The target is Cst-III from Campylobacter jejuni.

Target sequence: MSMNINALVCGNGPSLKNIDYKRLPKQFDVFRCNQFYFEDRYFVGKDVKYVFFNPFVFFEQYYTSKKLIQNEEYNIENIVCSTINLEYIDGFQFVDNFELYFSDAFLGHEIIKKLKDFFAYIKYNEIYNRQRITSGVYMCATAVALGYKSIYISGIDFYQDTNNLYAFDNNKKNLLNKCTGFKNQKFKFINHSMACDLQALDYLMKRYDVNIYSLNSDV

Starting minibinder sequence: YEGLTPEELEQLVENKLEYLQVLIDEGFDKEDFEELYEIVKEFAEEGAGEELLDFLEEILNDPDAPIPVKEFAFFFLFKVHFFAKIFGERRRR

Modelled complex:
């Protein structure tokens, strides 16, 4: 696998509109997540090194990604299922079945578990506190586990990581948005918090000696 | 499954039927998903949600089943097991 030393990790928050492109290194690998393809312009290009989808919507987002690739809307190199806790699925041999049926995708926990202490920390929080780091911090952790030394972030807005305010609103590309069942709150139960994200991010920087830079002006 | 009511399982089935129709409309593996759609729909109309789960497990073990159909079966069963565990735990609290 050919990789750059720098990762550009982009969430979908409003700060994505304010990228200070002059602060980016000459070469970097792009990390995107969730509904990144709702953007109305390519904030960070069409080349995506890694895309991350939550386990509960992975099937739907995987097929959306295939359509984006087929339509040449994006060049997506790696698709990652952002797994942390497998307790609820142990009866299906989840790892073996995923690898058989989604052989062109990755289980994110297999990557992040290289960061043993950090993985134990986030797994404990998901199992016992039902708190999950957001996809933005998950992507940063994955970048650290993959060996990136400098991580540039945008679109990860710690005050409002659980708000539904995106930098964009074009939902026509998301196949899941054609379905009413995905929006049923009866089946939503995982919590995010700014405190969880910031604590996890601080852990990453201090424990693994990596640099994480915000691309937003002023900060 | 113990943690899901029949109504909750029915809703999960309806959500997946709706998504199968989206995949068919977008042209993904159309013949395979059309066949799967009709089978899942028949189970849903008969109120046979638990029998559907057994059928999907058989798909995973069938070496002749198309990969996209196995992908569907795998992730549907995953969602069923997850929500059964979560909802069951909440009710026992």
């Amino acid at each position: 696998m050919s990789m750059n030393i720098n990762a550009l990790v982009c969430g979908n928050g409003p700060s994505l509109k304010n990228i200070d492109y002059k602060r980016l290194p000459k070469q970097f690998d792009v990390f995107r997540c969730n509904q990144f393809y709702f953007e109305d312009r390519y904030f960070v290009g069409k080349d995506v090194k890694y895309v991350f989808f939550n386990p509960f919507v992975f099937f739907e987002q995987y097929y959306t990604s295939k359509k984006l690739i087929q339509n040449e809307e994006y060049n997506i190199e790696n698709i990652v299922c952002s797994t942390i806790n497998l307790e609820y699925i142990d009866g299906f041999q989840f790892v073996d079945n995923f690898e058989l049926y989604f052989s062109d995708a990755f289980l994110g926990h297999e990557i992040i578990k290289k960061l043993k202490d950090f993985f134990a920390y986030i797994k404990y929080n998901e199992i016992y506190n039902r708190q999950r780091i957001t996809s933005g911090v998950y992507m940063c952790a994955t970048a650290v586990a993959l060996g990136y030394k400098s991580i540039y972030i945008s679109g990860i807005d710690f005050y409002q990581d659980t708000n539904n305010l995106y930098a964009f609103d074009n939902n026509k590309k998301n196949l899941l948005n054609k379905c009413t069942g995905f929006k049923n709150q009866k089946f939503k139960f995982i919590n995010h918090s700014m405190a969880c994200d910031l604590q996890a991010l601080d852990y990453l920087m201090k424990r693994y000696d990596v640099n994480i830079y915000s691309l937003n002006s002023d900060v | 499954y113990e943690g899901l009511t029949p109504e909750e399982l029915e809703q999960l089935v309806e959500n997946k039927l709706e998504y199968l129709q989206v995949l068919i409309d977008e042209g993904f593996d159309k013949e395979d998903f059309e066949e799967l759609y009709e089978i899942v729909k028949e189970f849903a109309e008969e109120g046979a949600g638990e029998e559907l789960l057994d059928f999907l497990e058989e798909i995973l073990n069938d070496p002749d089943a198309p990969i996209p159909v196995k992908e569907f079966a795998f992730f549907f069963l995953f969602k069923v097991h997850f929500f059964a565990k979560i909802f069951g735990e909440r009710r026992r609290r």

Every structure and effect described here is a computed prediction, and none has been confirmed by experiment.

## Mutant 1

Glu26Arg replaces a binder helix 1 residue that forms salt bridges with target Lys67 and Lys178, and Phe87Leu shrinks a helix 4 contact with target Phe187. The mutant ranks worse than the parent sequence. Leu87 still reaches Phe187, but Arg26 meets only target Thr64. A positive charge probably suits the two lysines poorly.

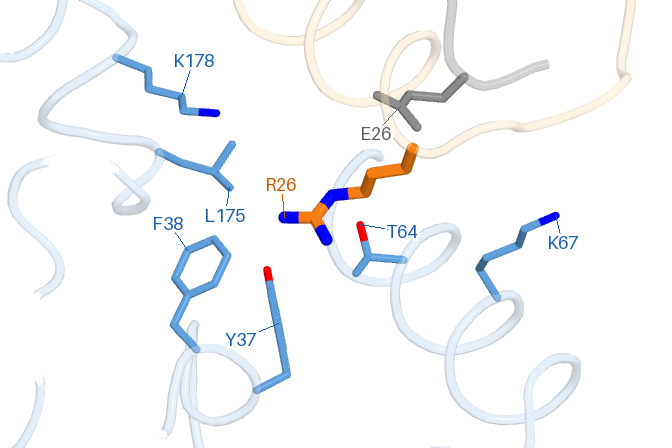
Glu26Arg near target Thr64, Lys67 and Lys178, with the old side chain gray, the new one orange and target residues blue. Here and below, any dashes link polar atoms that lie close in one sampled model; some don't hold up in repeat predictions, and the text doesn't count them.

## Mutant 2

Phe74Leu alters a helix 4 ring resting against target Phe94, Asn97, Phe98, Tyr101 and Phe102, while Phe87Tyr adds a hydroxyl beside target Phe187. Computed binding goes down sharply, and no reliable complex emerges. Leucine may fill the aromatic patch too poorly, though either substitution could be responsible.

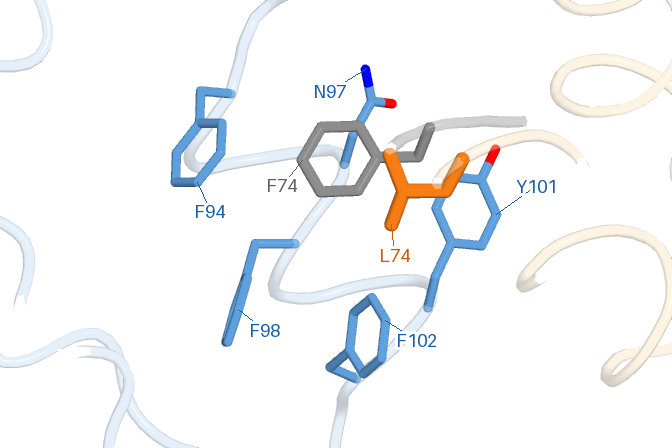
Phe74Leu laid onto the parent's pose, with target Phe94, Phe98, Tyr101 and Phe102.

## Mutant 3

Lys70Ser and Lys85Leu replace helix 4 lysines that lie against target Tyr101 and Tyr88, respectively. The predicted effect is strongly negative. The binder's placement becomes uncertain, perhaps because long lysine chains cover these rings better than shorter residues can.

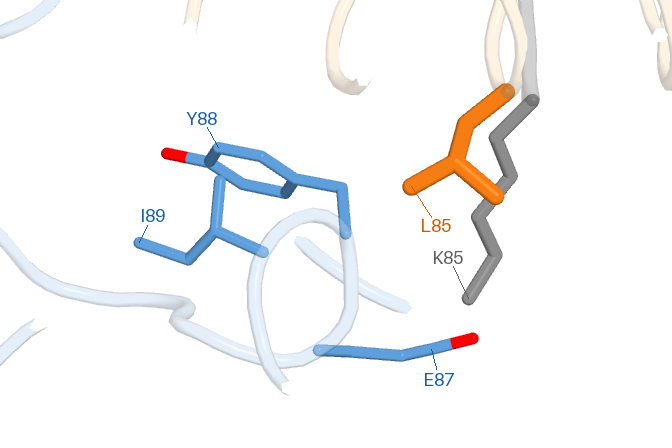
Lys85Leu laid onto the parent's pose, with target Glu87, Tyr88 and Ile89.

## Mutant 4

Leu12His changes a helix 1 contact with target Phe187. Glu71Gln neutralizes a helix 4 residue that touches target Phe59, Tyr101 and Phe102 and hydrogen-bonds to Tyr63. The mutant ranks better and becomes the parent sequence.

His12 makes no lasting contact, while Gln71 keeps the glutamate's partners and adds a hydrogen bond to the Tyr101 backbone. An amide can donate as well as accept hydrogen bonds, which may explain the gain.

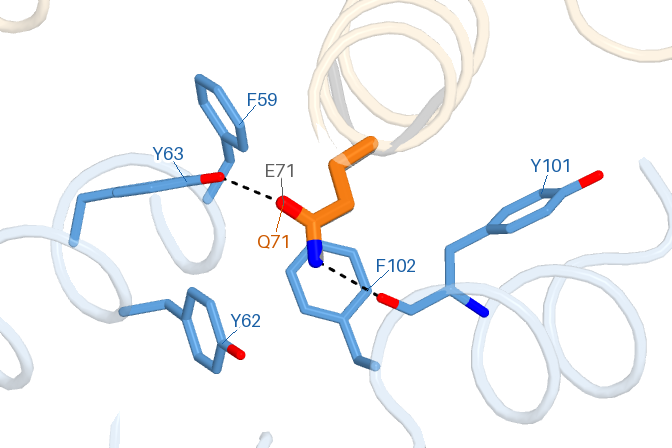
Glu71Gln among target Phe59, Tyr63, Tyr101 and Phe102.

## Mutant 5

Lys70Gln and Gln71Asp change neighboring binder residues that both touch target Tyr101. This mutant is expected to be a much weaker binder, and its position on the target is unresolved. Aspartate is shorter, charged and unable to donate the backbone hydrogen bond, but losing Lys70 may also matter.

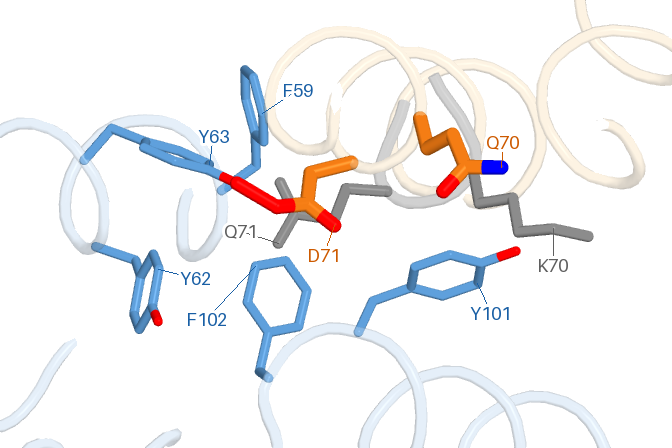
Lys70Gln and Gln71Asp with target Phe59, Tyr63, Tyr101 and Phe102.

## Mutant 6

Tyr1Met changes the binder's first residue, which has no stable target contact. Phe28Leu shrinks a loop residue lying against target Tyr63, Lys66 and Lys67. Computed binding goes up, and both substitutions are carried forward.

Leu28 keeps these contacts, and binder Asp29 gains a hydrogen bond to Tyr63 and a salt bridge with Lys66. The smaller side chain may let the loop settle closer.

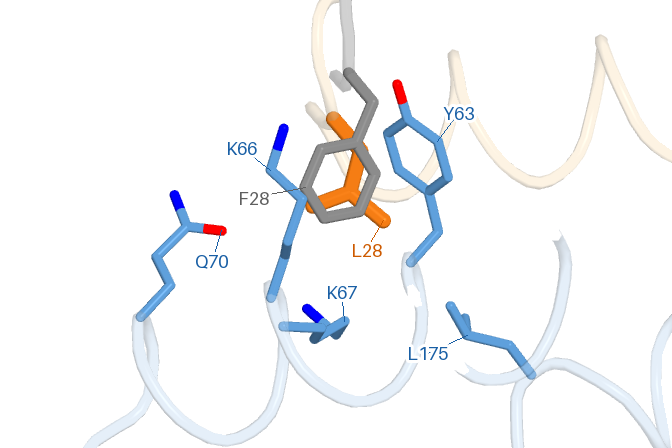
Phe28Leu beside target Tyr63, Lys66 and Lys67.

## Mutant 7

Tyr19Phe removes the hydroxyl from a helix 1 ring that touches target Phe59, Glu60 and Cys179 and hydrogen-bonds to the Glu60 backbone. His81Arg replaces a helix 4 contact with target Phe92. The ranking is essentially unchanged, so the parent sequence stays.

Phe19 loses the hydrogen bond but also reaches target Leu175, Leu176 and Phe182, while Arg81 leaves Phe92. Gains and losses may cancel.

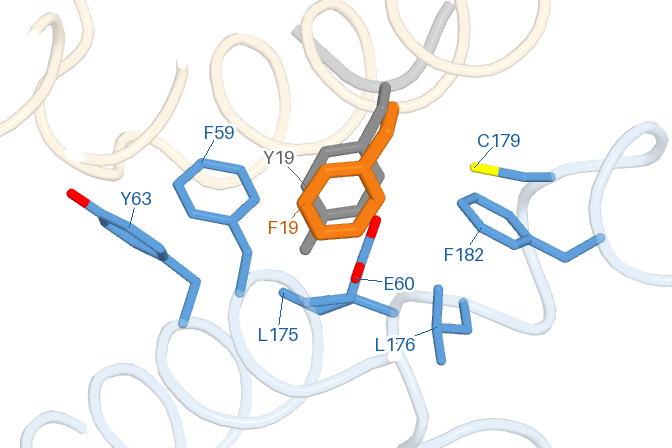
Tyr19Phe among target Phe59, Glu60, Leu175, Cys179 and Phe182.

## Mutant 8

Leu60Phe enlarges a helix 3 residue that touches target Tyr101 and hydrogen-bonds to it through the binder's backbone. Lys85Leu again alters the contact with target Tyr88. The mutant ranks far worse.

Phe60 reaches target Phe92 but loses the hydrogen bond, and binder Phe74 and Phe78 lose Tyr101 and Phe92, respectively, which suggests crowding. Leu85 still touches Tyr88, but its presence in two large declines makes it suspect too.

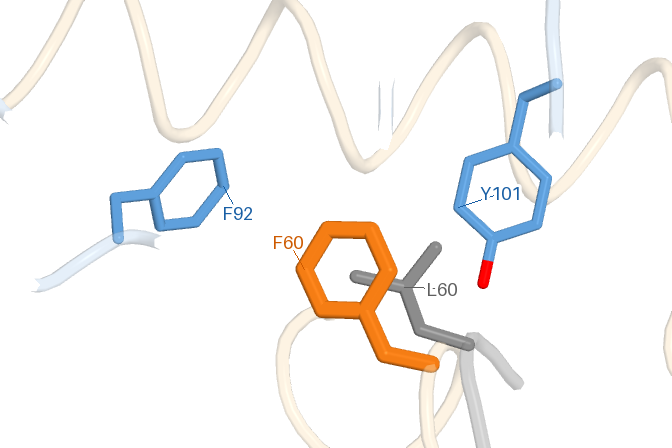
Leu60Phe beside target Phe92 and Tyr101.

## Mutant 9

Phe74Glu and Phe83Asp put acids in place of helix 4 rings that meet the target's aromatic patch around Phe98 and its Phe56, respectively. The predicted effect is severely negative, with no dependable binding pose. Burying charges against these nonpolar surfaces is probably costly.

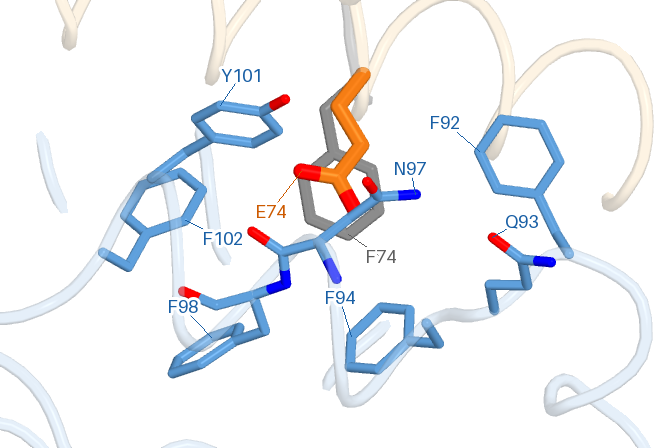
Phe74Glu laid onto the parent's pose, with target Phe92, Phe94, Phe98, Tyr101 and Phe102.

## Mutant 10

Lys16Gln replaces a helix 1 residue that forms a salt bridge with target Glu60, and Tyr19Phe again removes the hydroxyl beside that glutamate. The mutant is expected to be a stronger binder and becomes the parent sequence.

Gln16 only grazes target Phe182, while Phe19 adds target Leu175. Nonpolar packing may outweigh the lost polar bonds. Since mutant 7 was neutral, either Lys16Gln helps here or His81Arg masked a gain there.

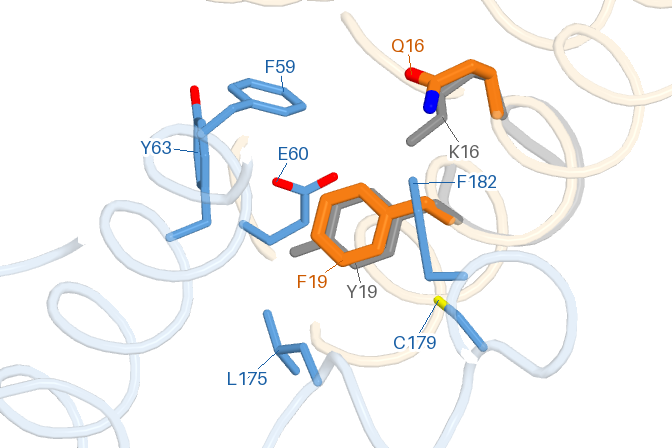
Tyr19Phe and Lys16Gln near target Phe59, Glu60, Leu175 and Phe182.

## Mutant 11

Glu18Asp shortens a helix 1 residue that touches target Cys179 and hydrogen-bonds to Thr180 and Gly181. Glu89Leu changes a helix 4 residue that merely brushes target Tyr88. Computed binding holds about level, and neither is kept. Both new residues lack stable contacts, so the bonds from Glu18 may contribute little overall.

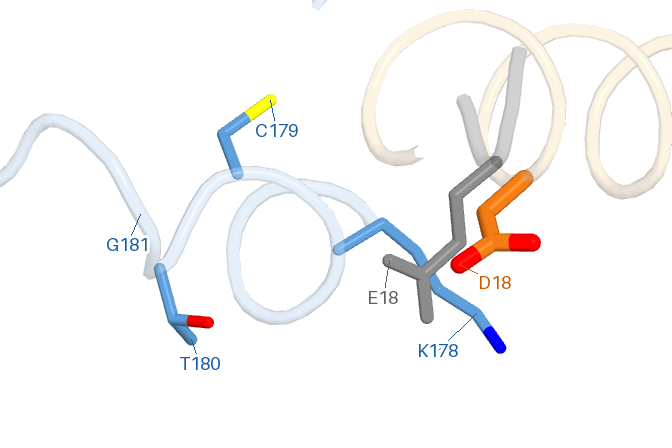
Glu18Asp near target Cys179, Thr180 and Gly181.

## Mutant 12

Glu18Asp returns, now with Glu26Gln, which neutralizes the binder's partner for target Lys67 and Lys178. The mutant ranks worse. Asp18 touches Lys178, while Gln26 keeps contact with Lys67 but loses both salt bridges and target Leu175. Because Glu18Asp was tolerated in mutant 11, the missing charge at position 26 is the likelier cause.

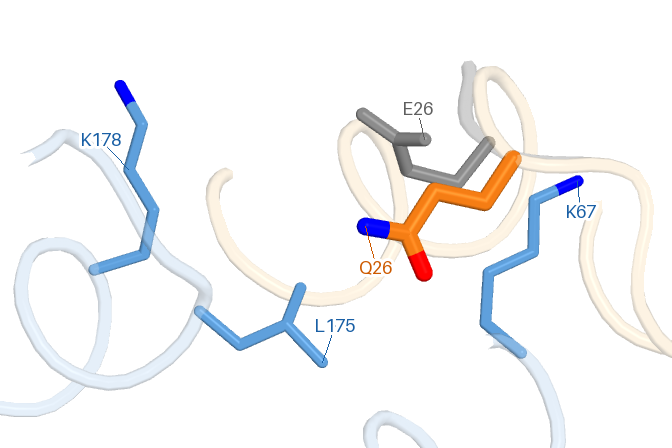
Glu26Gln with target Lys67, Leu175 and Lys178.

## Mutant 13

Phe83Tyr adds a hydroxyl to a binder ring touching target Phe56 and Gln185, and Glu89Ala trims the marginal contact with target Tyr88. The predicted effect is neutral, and the parent sequence is retained. Ala89 makes no lasting contact, and Tyr83 loses Gln185 but keeps Phe56, presumably the more important partner.

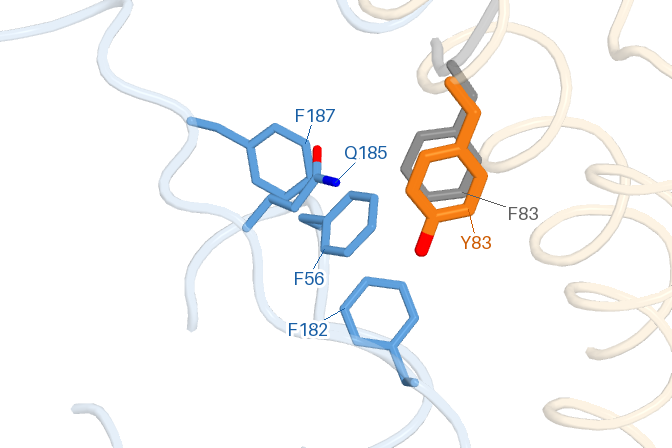
Phe83Tyr near target Phe56, Gln185 and Phe187.

## Mutant 14

Glu26Tyr puts a ring in place of the acid between target Lys67 and Lys178, and Phe33Val shrinks a helix 2 contact with target Tyr63. Computed binding goes down steeply.

Tyr26 touches Lys67 and Leu175 but forms no salt bridges. Val33 no longer reaches Tyr63, and binder Leu23 loses target Phe59. Lost charge pairing and lost packing probably both contribute.

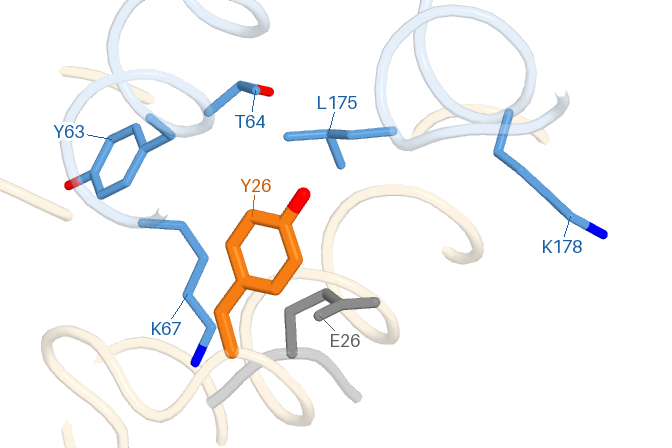
Glu26Tyr near target Tyr63, Lys67, Leu175 and Lys178.

## Mutant 15

Gln71Glu restores the original acid at the binder position that hydrogen-bonds to the target Tyr101 backbone, and Lys85Arg alters the contact with target Tyr88. The mutant is expected to be a weaker binder.

Arg85 keeps Tyr88 and gains a salt bridge with target Glu87, but Glu71 loses the backbone bond. Together with mutant 4, this points to a preference for the amide, although neither mutant isolates it.

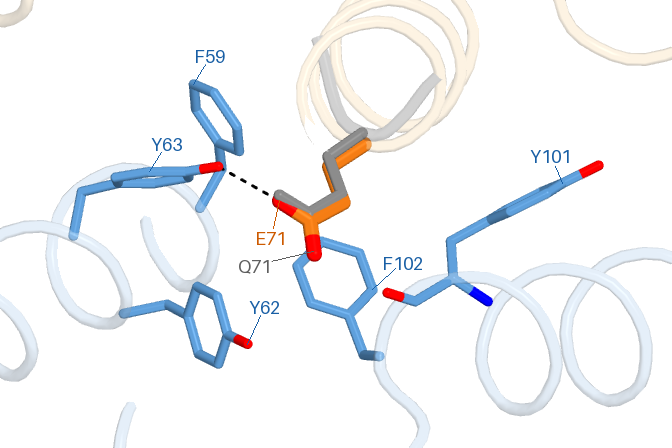
Gln71Glu among target Phe59, Tyr63, Tyr101 and Phe102.

## Final design and target preferences

The best design is mutant 10, which carries Tyr1Met, Leu12His, Lys16Gln, Tyr19Phe, Phe28Leu and Glu71Gln. It ranks far better than the starting binder, and its interface is predicted with confidence.

Final sequence: MEGLTPEELEQHVENQLEFLQVLIDEGLDKEDFEELYEIVKEFAEEGAGEELLDFLEEILNDPDAPIPVKQFAFFFLFKVHFFAKIFGERRRR

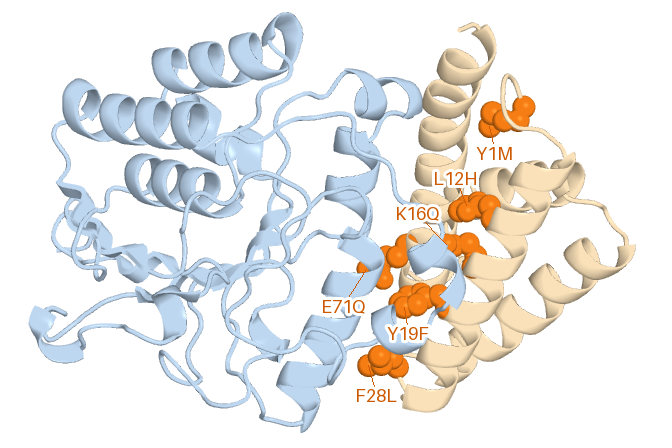
The final complex, with the target pale blue, the binder pale orange and side chains that differ from the start as orange spheres.

The predictions favor a binder that covers the target's aromatic surface with large nonpolar side chains. On helix 4, Phe74, Phe75, Phe78 and Phe82 span target Phe56, Phe59, Tyr88, Phe92, Phe94 and Phe102, while position 83 accepts phenylalanine or tyrosine. Binder Phe19, Leu23, Leu28 and Phe33 extend this cover around target Phe59 and Tyr63.

The favored polar residues are an acid at binder position 26 for target Lys67 and Lys178, Asp29 for target Lys66, and glutamine at position 71 for the target Tyr101 backbone. Binder positions 18 and 89 appear tolerant.

Although substitutions were only tested in pairs, the predictions argue against removing the negative charge at binder position 26, placing acids at 71, 74 or 83, shrinking Phe33 or Phe74, enlarging Leu60, and shortening Lys70 or Lys85.